Substitutions in a nanobody against a bacterial DUF1905 domain-containing protein

Target sequence: MNNKTYEFIAEIKKVPDIDGAYIEFPYDIKQEFGKGRVKVSATFNGESYNGSLVNMGLKNEDGSICYIIGIRKDIRQKINKQVGEKIKVTIKERE

Starting nanobody: QVQLQESGGGLVQAGGSLRLSCAAAGRSISSFSSGWFRQAPGKEREFVGTMYKISGSTYYADSVKGRFIISRDNAKNTVYLQMNSLKPEDTAVYYCAADLIEPDDDDDDLYWGQGTQVTVSS

The predicted pose of the binder on its target:
């Protein structure tokens, strides 16, 4: 298990066709974790959130897989942020 | 939670075509990645293809690439598997699956339908 904590600024992106949102992870999770799906403990502007880094069919500009994590509506409400706004994200692998 | 029900299986001659349907209830099909798997008698279940939730792009196993096409109809909340140029080795029970990721759920999160039998005669 990787003990590294990842910190970055990210924009909240809208899931098409539903009231959902996600954050792009700016690293390659196969290189960082040796897996194609990773359970993580995250914070969004300090608010804790358990989720997973996953492939949902997005690509980075260089053609590599863009991995994402969902950010629930209740979390967006707690931190008073909406789609299009930037937040500070921390991510650490969990069991 | 999501409930999945496959239909459209049956007996078809080699070289023929068949379209399977996977009707979803409980959640919109746009809220999960859709997958198709199959299991022949005495064999392990194998991956057929997937349609990714966000991009809507598809990815197929080599054994079906170019012959099988996944699509969806949001109005009917249904995912389809169009199977063309069928071969006897495509004979199997076909399952649709939903890939749901819940924030507080630590389980591997594939939800399965009941399966539909496809038999391809030579």
């Amino acid at each position: 298990m990787n003990n590294k904590t990842y910190e970055f600024i990210a924009e909240i992106k809208k899931v098409p066709d539903i009231d959902g949102a996600y954050i792009e992870f700016p690293y390659d999770i196969k290189q960082e974790f040796g897996k194609g799906r990773v359970k993580v403990s995250a914070t969004f502007n300090g608010e804790s959130y358990n989720g997973s880094l996953v492939n949902m069919g997005l690509k980075n500009e260089d053609g590599s897989i863009c991995y994402i994590i969902g950010i629930r509506k209740d979390i967006r409400q707690k931190i008073n942020k909406q789609v299009g706004e930037k937040i500070k994200v921390t991510i650490k692998e969990r069991e | 939670q999501v409930q999945l029900q496959e239909s459209g299986g049956g007996l078809v001659q080699a070289g023929g075509s068949l379209r399977l349907s996977c009707a979803a209830a409980g959640r919109s099909i746009s809220s999960f990645s859709s997958g198709w798997f199959r299991q022949a008698p005495g064999k392990e279940r194998e991956f057929v293809g997937t349609m990714y939730k966000i991009s809507g792009s598809t990815y197929y196993a080599d054994s079906v690439k170019g012959r099988f096409i996944i699509s969806r109809d949001n109005a009917k909340n249904t995912v389809y598997l169009q199977m063309n140029s069928l071969k006897p080795e495509d004979t199997a029970v076909y399952y649709c699956a939903a890939d749901l990721i819940e924030p507080d759920d630590d389980d591997d999160d594939l939800y399965w339908g009941q399966g539909t039998q496809v038999t391809v005669s030579s």

The site on the target includes loop residues V15 to G20 and N55 to L58, strand residues Y22 and S48 to S52, and the basic side chains R37, K39, R72, R76 and R94. Nanobody residues are numbered sequentially, and every substitution is the nanobody's. All structures and binding outcomes here are computed estimates, and none has been measured.

What does S33M/I101E do to the starting design? The start has no reliable pose, so neither S33 in CDR1 nor I101 in CDR3 has known partners. The calculation disfavors the mutant. It too lacks a dependable placement, so contacts cannot explain the result.

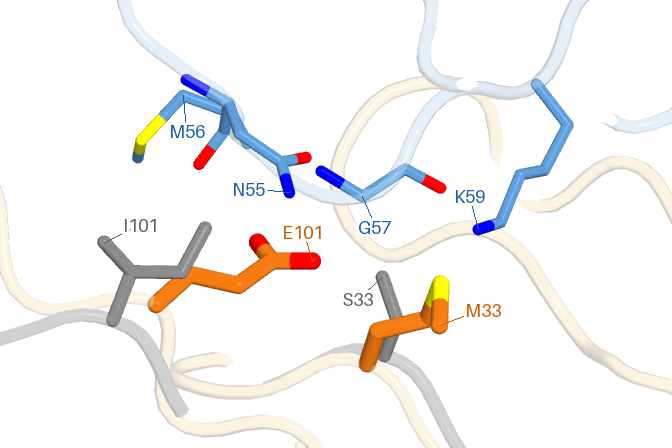
S33M/I101E near target N55, M56, G57 and K59, with the old binder overlaid on the new pose; old side chains are gray, new ones orange and target residues blue. Only one of the repeated predictions is pictured each time, with dashes for its possible hydrogen bonds; only those that persist from model to model count as bonds in the text.

How does S30M/D106F compare with the start? It enlarges a CDR1 serine and makes a CDR3 aspartate aromatic, neither having assignable contacts. The mutant is expected to be a weaker binder. Its pose is also uncertain, leaving the cause open.

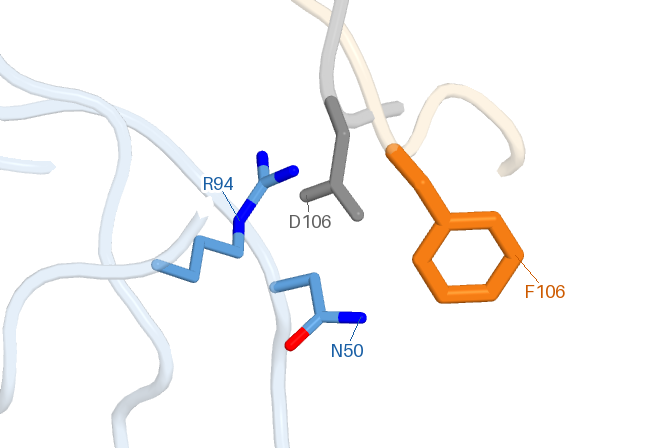
D106F near target N50 and R94, with the old binder overlaid on the new pose.

What about S30K/Y52H, which adds a positive charge to CDR1 and shrinks a ring in CDR2? Neither old residue has established partners. The pair is expected to hurt, and again there is no trustworthy interface to interpret.

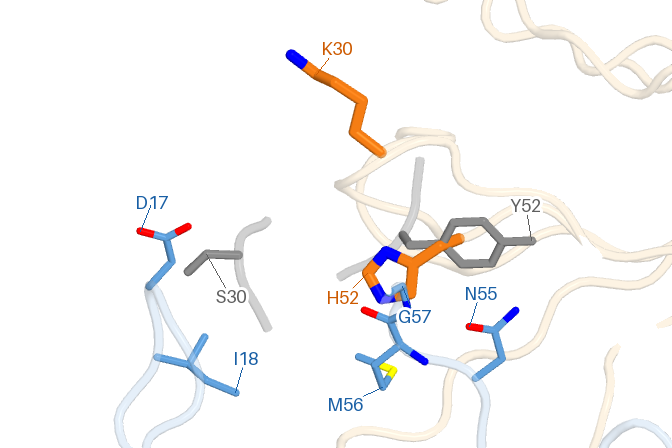
S30K/Y52H with target D17, I18, N55, M56 and G57.

How does Y52F/I101K fare? It removes a hydroxyl and charges a hydrophobic position, both with unknown contacts. This mutant is disfavored by the calculation and settles into no clear pose. The start remains the current lead.

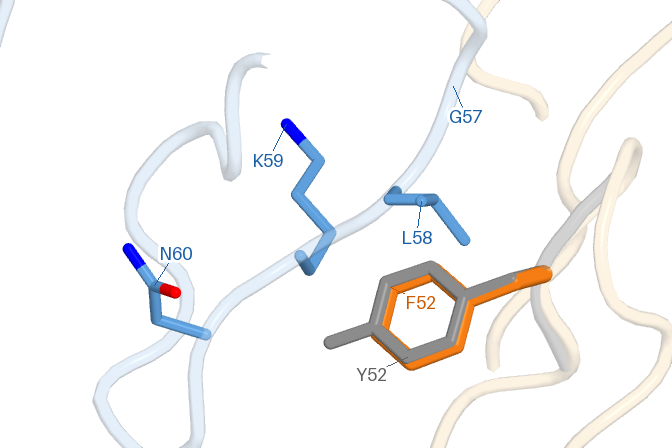
Y52F near target G57 to N60, with the old binder overlaid on the new pose.

What happens with S30W/S55H, which puts rings in place of two serines with no defined partners? The mutant is expected to be a far stronger binder and becomes the current lead. A pose now emerges: W30 rests against target D17 and I18, while H55 lies against target G57 and forms a backbone hydrogen bond with M56. Touching both target loops may help settle the nanobody, though neither substitution can be credited alone.

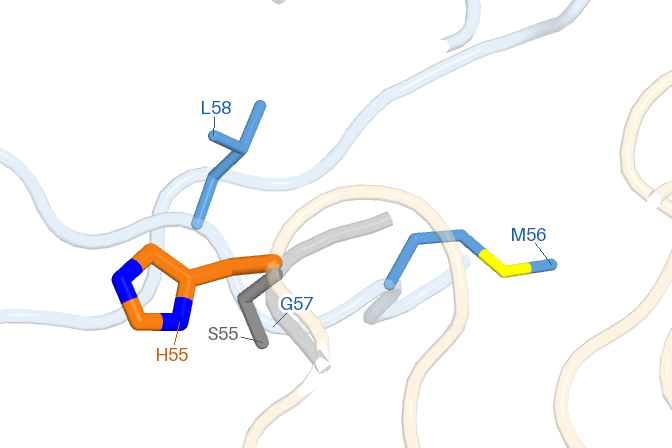
S55H with target M56, G57 and L58.

What does I54L/L110Y do to this lead? I54 in CDR2 nestles among target Y22, M56, L58 and I68, its backbone hydrogen-bonded to that of M56, while L110 in CDR3 leans on target R37. The calculation strongly disfavors the pair. The pose becomes unreliable, and the old contacts do not explain why two hydrophobic replacements cost so much.

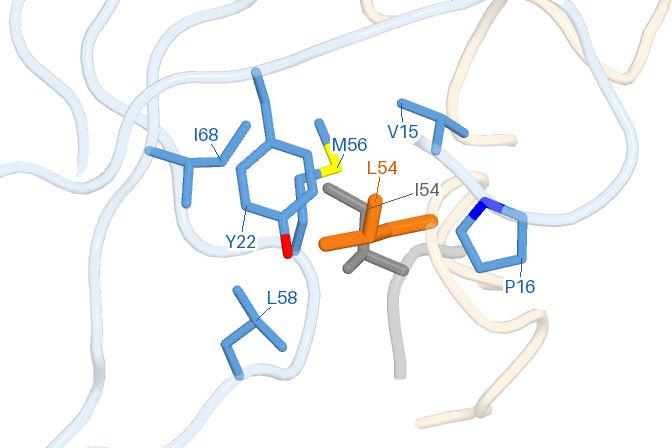
I54L with target V15, P16, Y22, M56, L58 and I68.

What if the mutant is I54L/D109E/L110Y? Besides altering the same two contacts, it lengthens D109, which forms a salt bridge with target K39. It is expected to bind far more weakly than the current lead and has no clear pose. Since the other two substitutions already did this, little is learned about glutamate at 109.

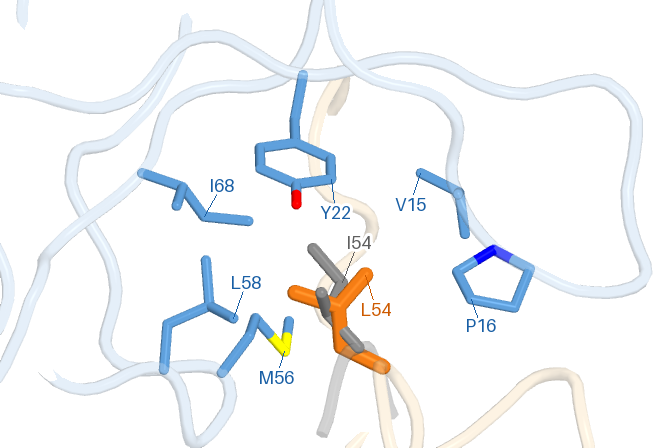
I54L, from the triple mutant, with target V15, P16, Y22, M56, L58 and I68.

How does Y52F/S57R/I101L compare? Y52 lies along target N55 to G57 and hydrogen-bonds to N55, and S57 grazes target G57. I101 contacts target V15 and M56 and makes a backbone hydrogen bond with G70. The combination is expected to hurt greatly, and no dependable pose survives. The missing hydroxyl, bulky arginine or altered branching could each disturb the fit.

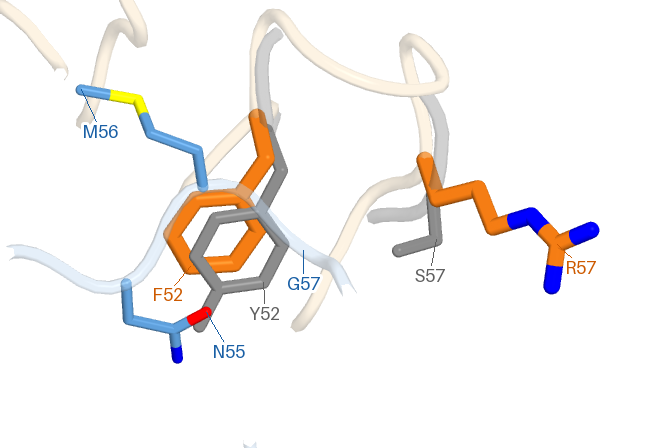
Y52F/S57R near target N55, M56 and G57, with the mutant overlaid on the earlier design's pose.

What follows from W30S/L110Y? W30 covers target D17 and I18, and L110 meets R37. The calculation strongly disfavors the mutant, whose placement becomes uncertain. This lead may depend on the tryptophan, but L110Y is common to several mutants that lose the pose and could be responsible instead.

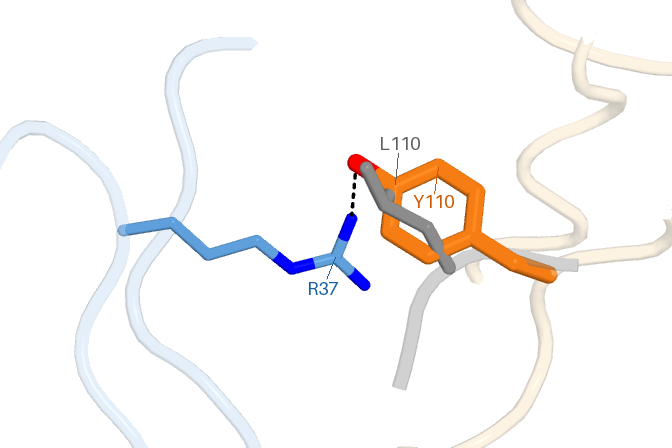
L110Y with target R37.

What do the larger rings of S33F/L100W do? S33 sits against target M56, and L100 only brushes it. A much weaker binder is expected, with no reliable pose. Crowding around M56 is a plausible cause, since both substitutions add bulk beside it.

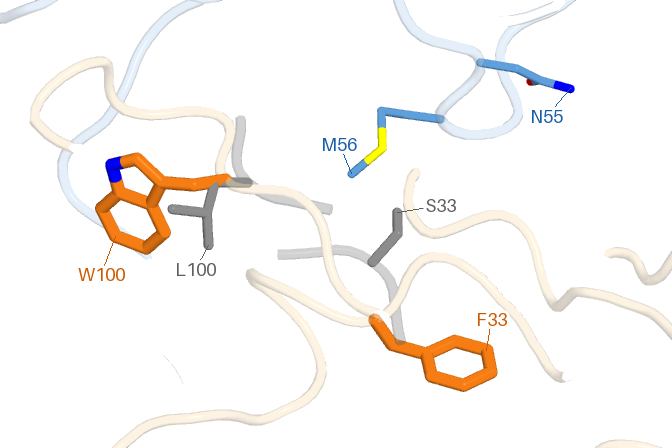
S33F/L100W with target N55 and M56.

How does K53A/I54L/L110Y fare? K53 in CDR2 touches target V15, hydrogen-bonds to the P16 backbone and forms a salt bridge with D17. I54 occupies the hydrophobic patch around target M56, and L110 lies against R37. The calculation strongly favors this mutant, which becomes the current lead.

A53 merely skims target M56. L54 keeps the backbone bond to M56 and contacts V15, Y22 and L58, while Y110 rests on R37. Nanobody D104 gains a salt bridge with target R72, although Y52, H55 and E102 lose hydrogen bonds and R27 comes near the like-charged R72. Because I54L/L110Y alone was strongly disfavored, K53A makes the difference in this background. Perhaps removing the long lysine lets the loops settle differently, which outweighs its salt bridge.

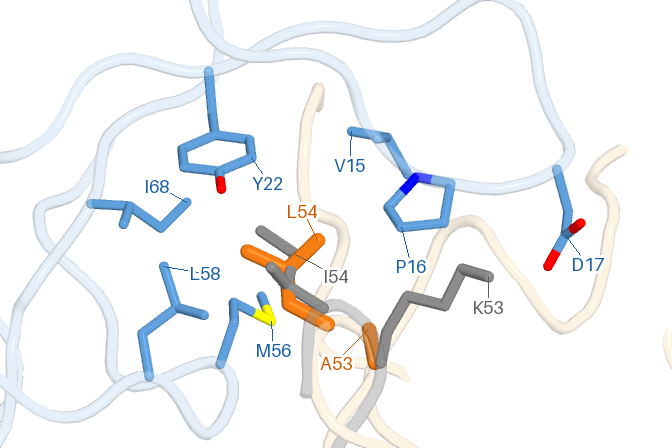
K53A/I54L with target V15, P16, D17, Y22, M56, L58 and I68.

What is the effect of D104N/Y110N on the new lead? D104 pairs with target R72, and Y110 lies against R37. The substitutions are expected to hurt badly. N104 only grazes target N50 and R72, and N110 has no lasting partner. Nanobody D105 and D106 lose contacts with target Y49 and N50, despite a new bridge from D109 to R37. Removing a charge and a ring together probably loosens CDR3.

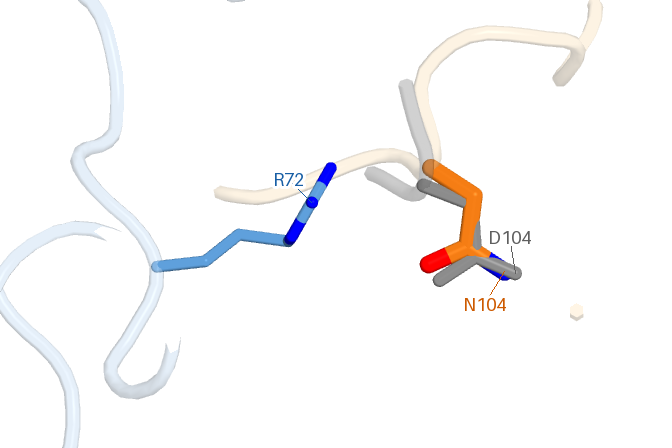
D104N with target R72.

What about D108S/D109Y? D108 hydrogen-bonds through its backbone to target R37, lies against G51 and S52, hydrogen-bonds to S52 and forms a salt bridge with R94. D109 pairs with target K39. This mutant is expected to be a far weaker binder. S108 makes no steady contact, Y109 leans on R37 instead, and the bridge from D104 to R72 disappears. Neutral side chains likely suit this basic surface poorly.

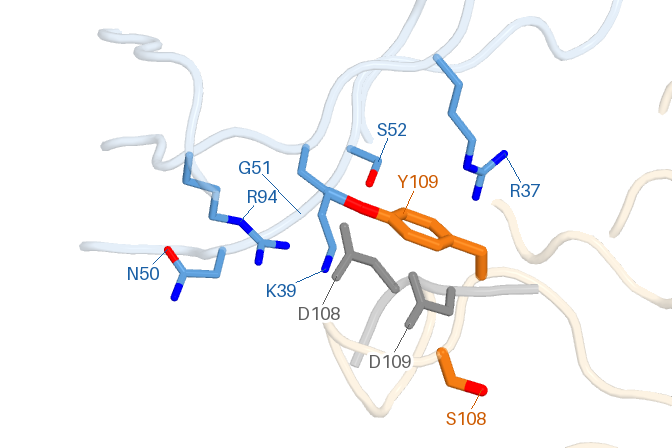
D108S/D109Y with target R37, K39, N50, G51, S52 and R94.

What happens when W30S/H55S restores both original serines? In the current lead, W30 touches target I18 and H55 touches G57. The calculation favors the mutant, and it takes over as the lead. S30 lightly brushes target V15 to I18, while S55 hydrogen-bonds to the backbones of M56 and G57. L54 reaches target I68 and D106 gains a hydrogen bond to N50, though D104 loses its bridge to R72. The small serine may let CDR2 sit closer. The rings that helped the start seem dispensable once K53A/I54L/L110Y is present.

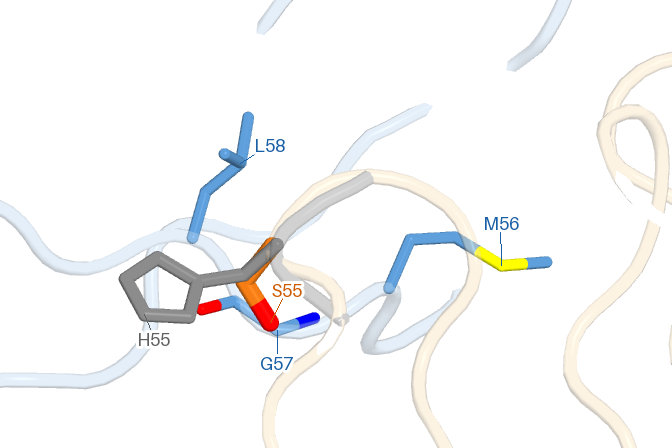
H55S with target M56, G57 and L58.

How does S57Y/D108T compare with this lead? S57 has only slight contact with target G57, whereas D108 engages R37, G51, S52 and R94. The pair is expected to hurt. Y57 still only skims G57. T108 keeps the backbone bond to R37 and touches K39 and G51, but loses the S52 hydrogen bonds and the R94 salt bridge. Nanobody S55 also loses its backbone bond to M56. As with serine at 108, the missing carboxylate is a likely cause, though neither substitution is tested alone.

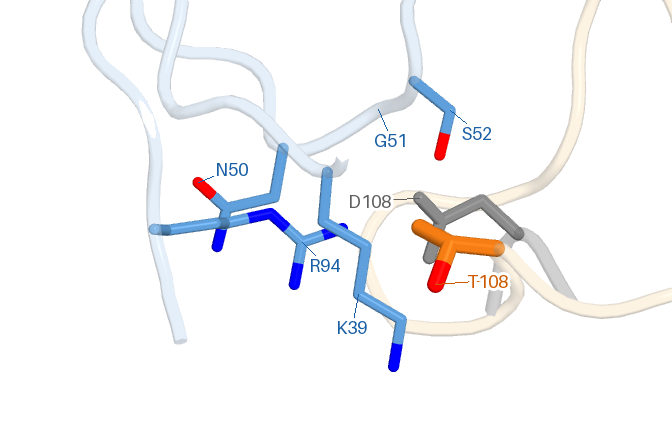
D108T with target K39, N50, G51, S52 and R94.

What does S30E/D99G do? S30 sits lightly against target V15 to I18, and D99 in CDR3 forms a salt bridge with R37 and touches M56. The mutant is strongly disfavored by the calculation. E30 contacts target I18 but brings its negative charge near D17, and G99 hardly reaches M56. Nanobody D106 and D108 lose backbone bonds to target N50 and R37. Repulsion, the lost bridge and a more flexible CDR3 may all contribute.

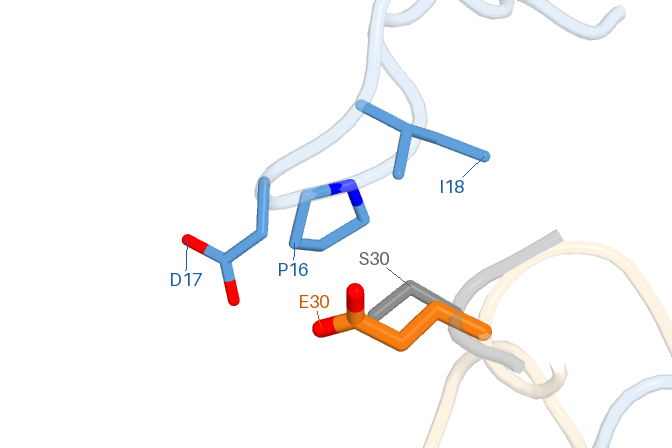
S30E with target P16, D17 and I18.

The best design overall is the lead obtained with W30S/H55S. It differs from the start only by K53A/I54L/L110Y, has a confidently modelled interface and is expected to be a far stronger binder.

Its sequence is: QVQLQESGGGLVQAGGSLRLSCAAAGRSISSFSSGWFRQAPGKEREFVGTMYALSGSTYYADSVKGRFIISRDNAKNTVYLQMNSLKPEDTAVYYCAADLIEPDDDDDDYYWGQGTQVTVSS

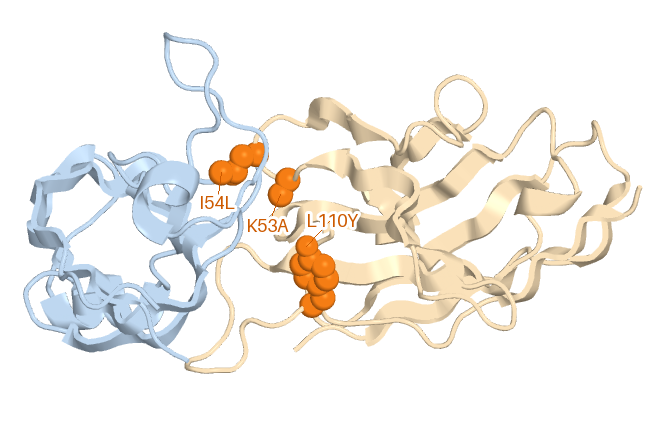
The whole final complex, with the target pale blue, the nanobody pale orange and side chains that differ from the start as orange spheres.

The predictions favor a binder that covers the hydrophobic patch around target M56 and offers acids to the basic surface nearby. Nanobody L54 contacts target V15, Y22, M56, L58 and I68, with I101 also meeting V15 and M56 and Y52 lying along N55 to G57. Small side chains suit this arrangement, with alanine at 53 and serine at 30 and 55, and backbone hydrogen bonds from 54 and 55 hold M56.

In CDR3, the modelled salt bridges join nanobody D99 to target R37, E102 to R76, D105 to R72, D106 and D108 to R94, and D109 to K39. Nanobody P103, D105 and D106 also hydrogen-bond to target Y49 or N50, and Y110 rests on R37.

The calculation disfavors mutants that neutralize these acids, add bulk at 33 and 100, put an acid at 30 beside target D17, or keep K53 alongside L54 and Y110. These cautions all come from combined substitutions, and the same substitution can fare differently in another background.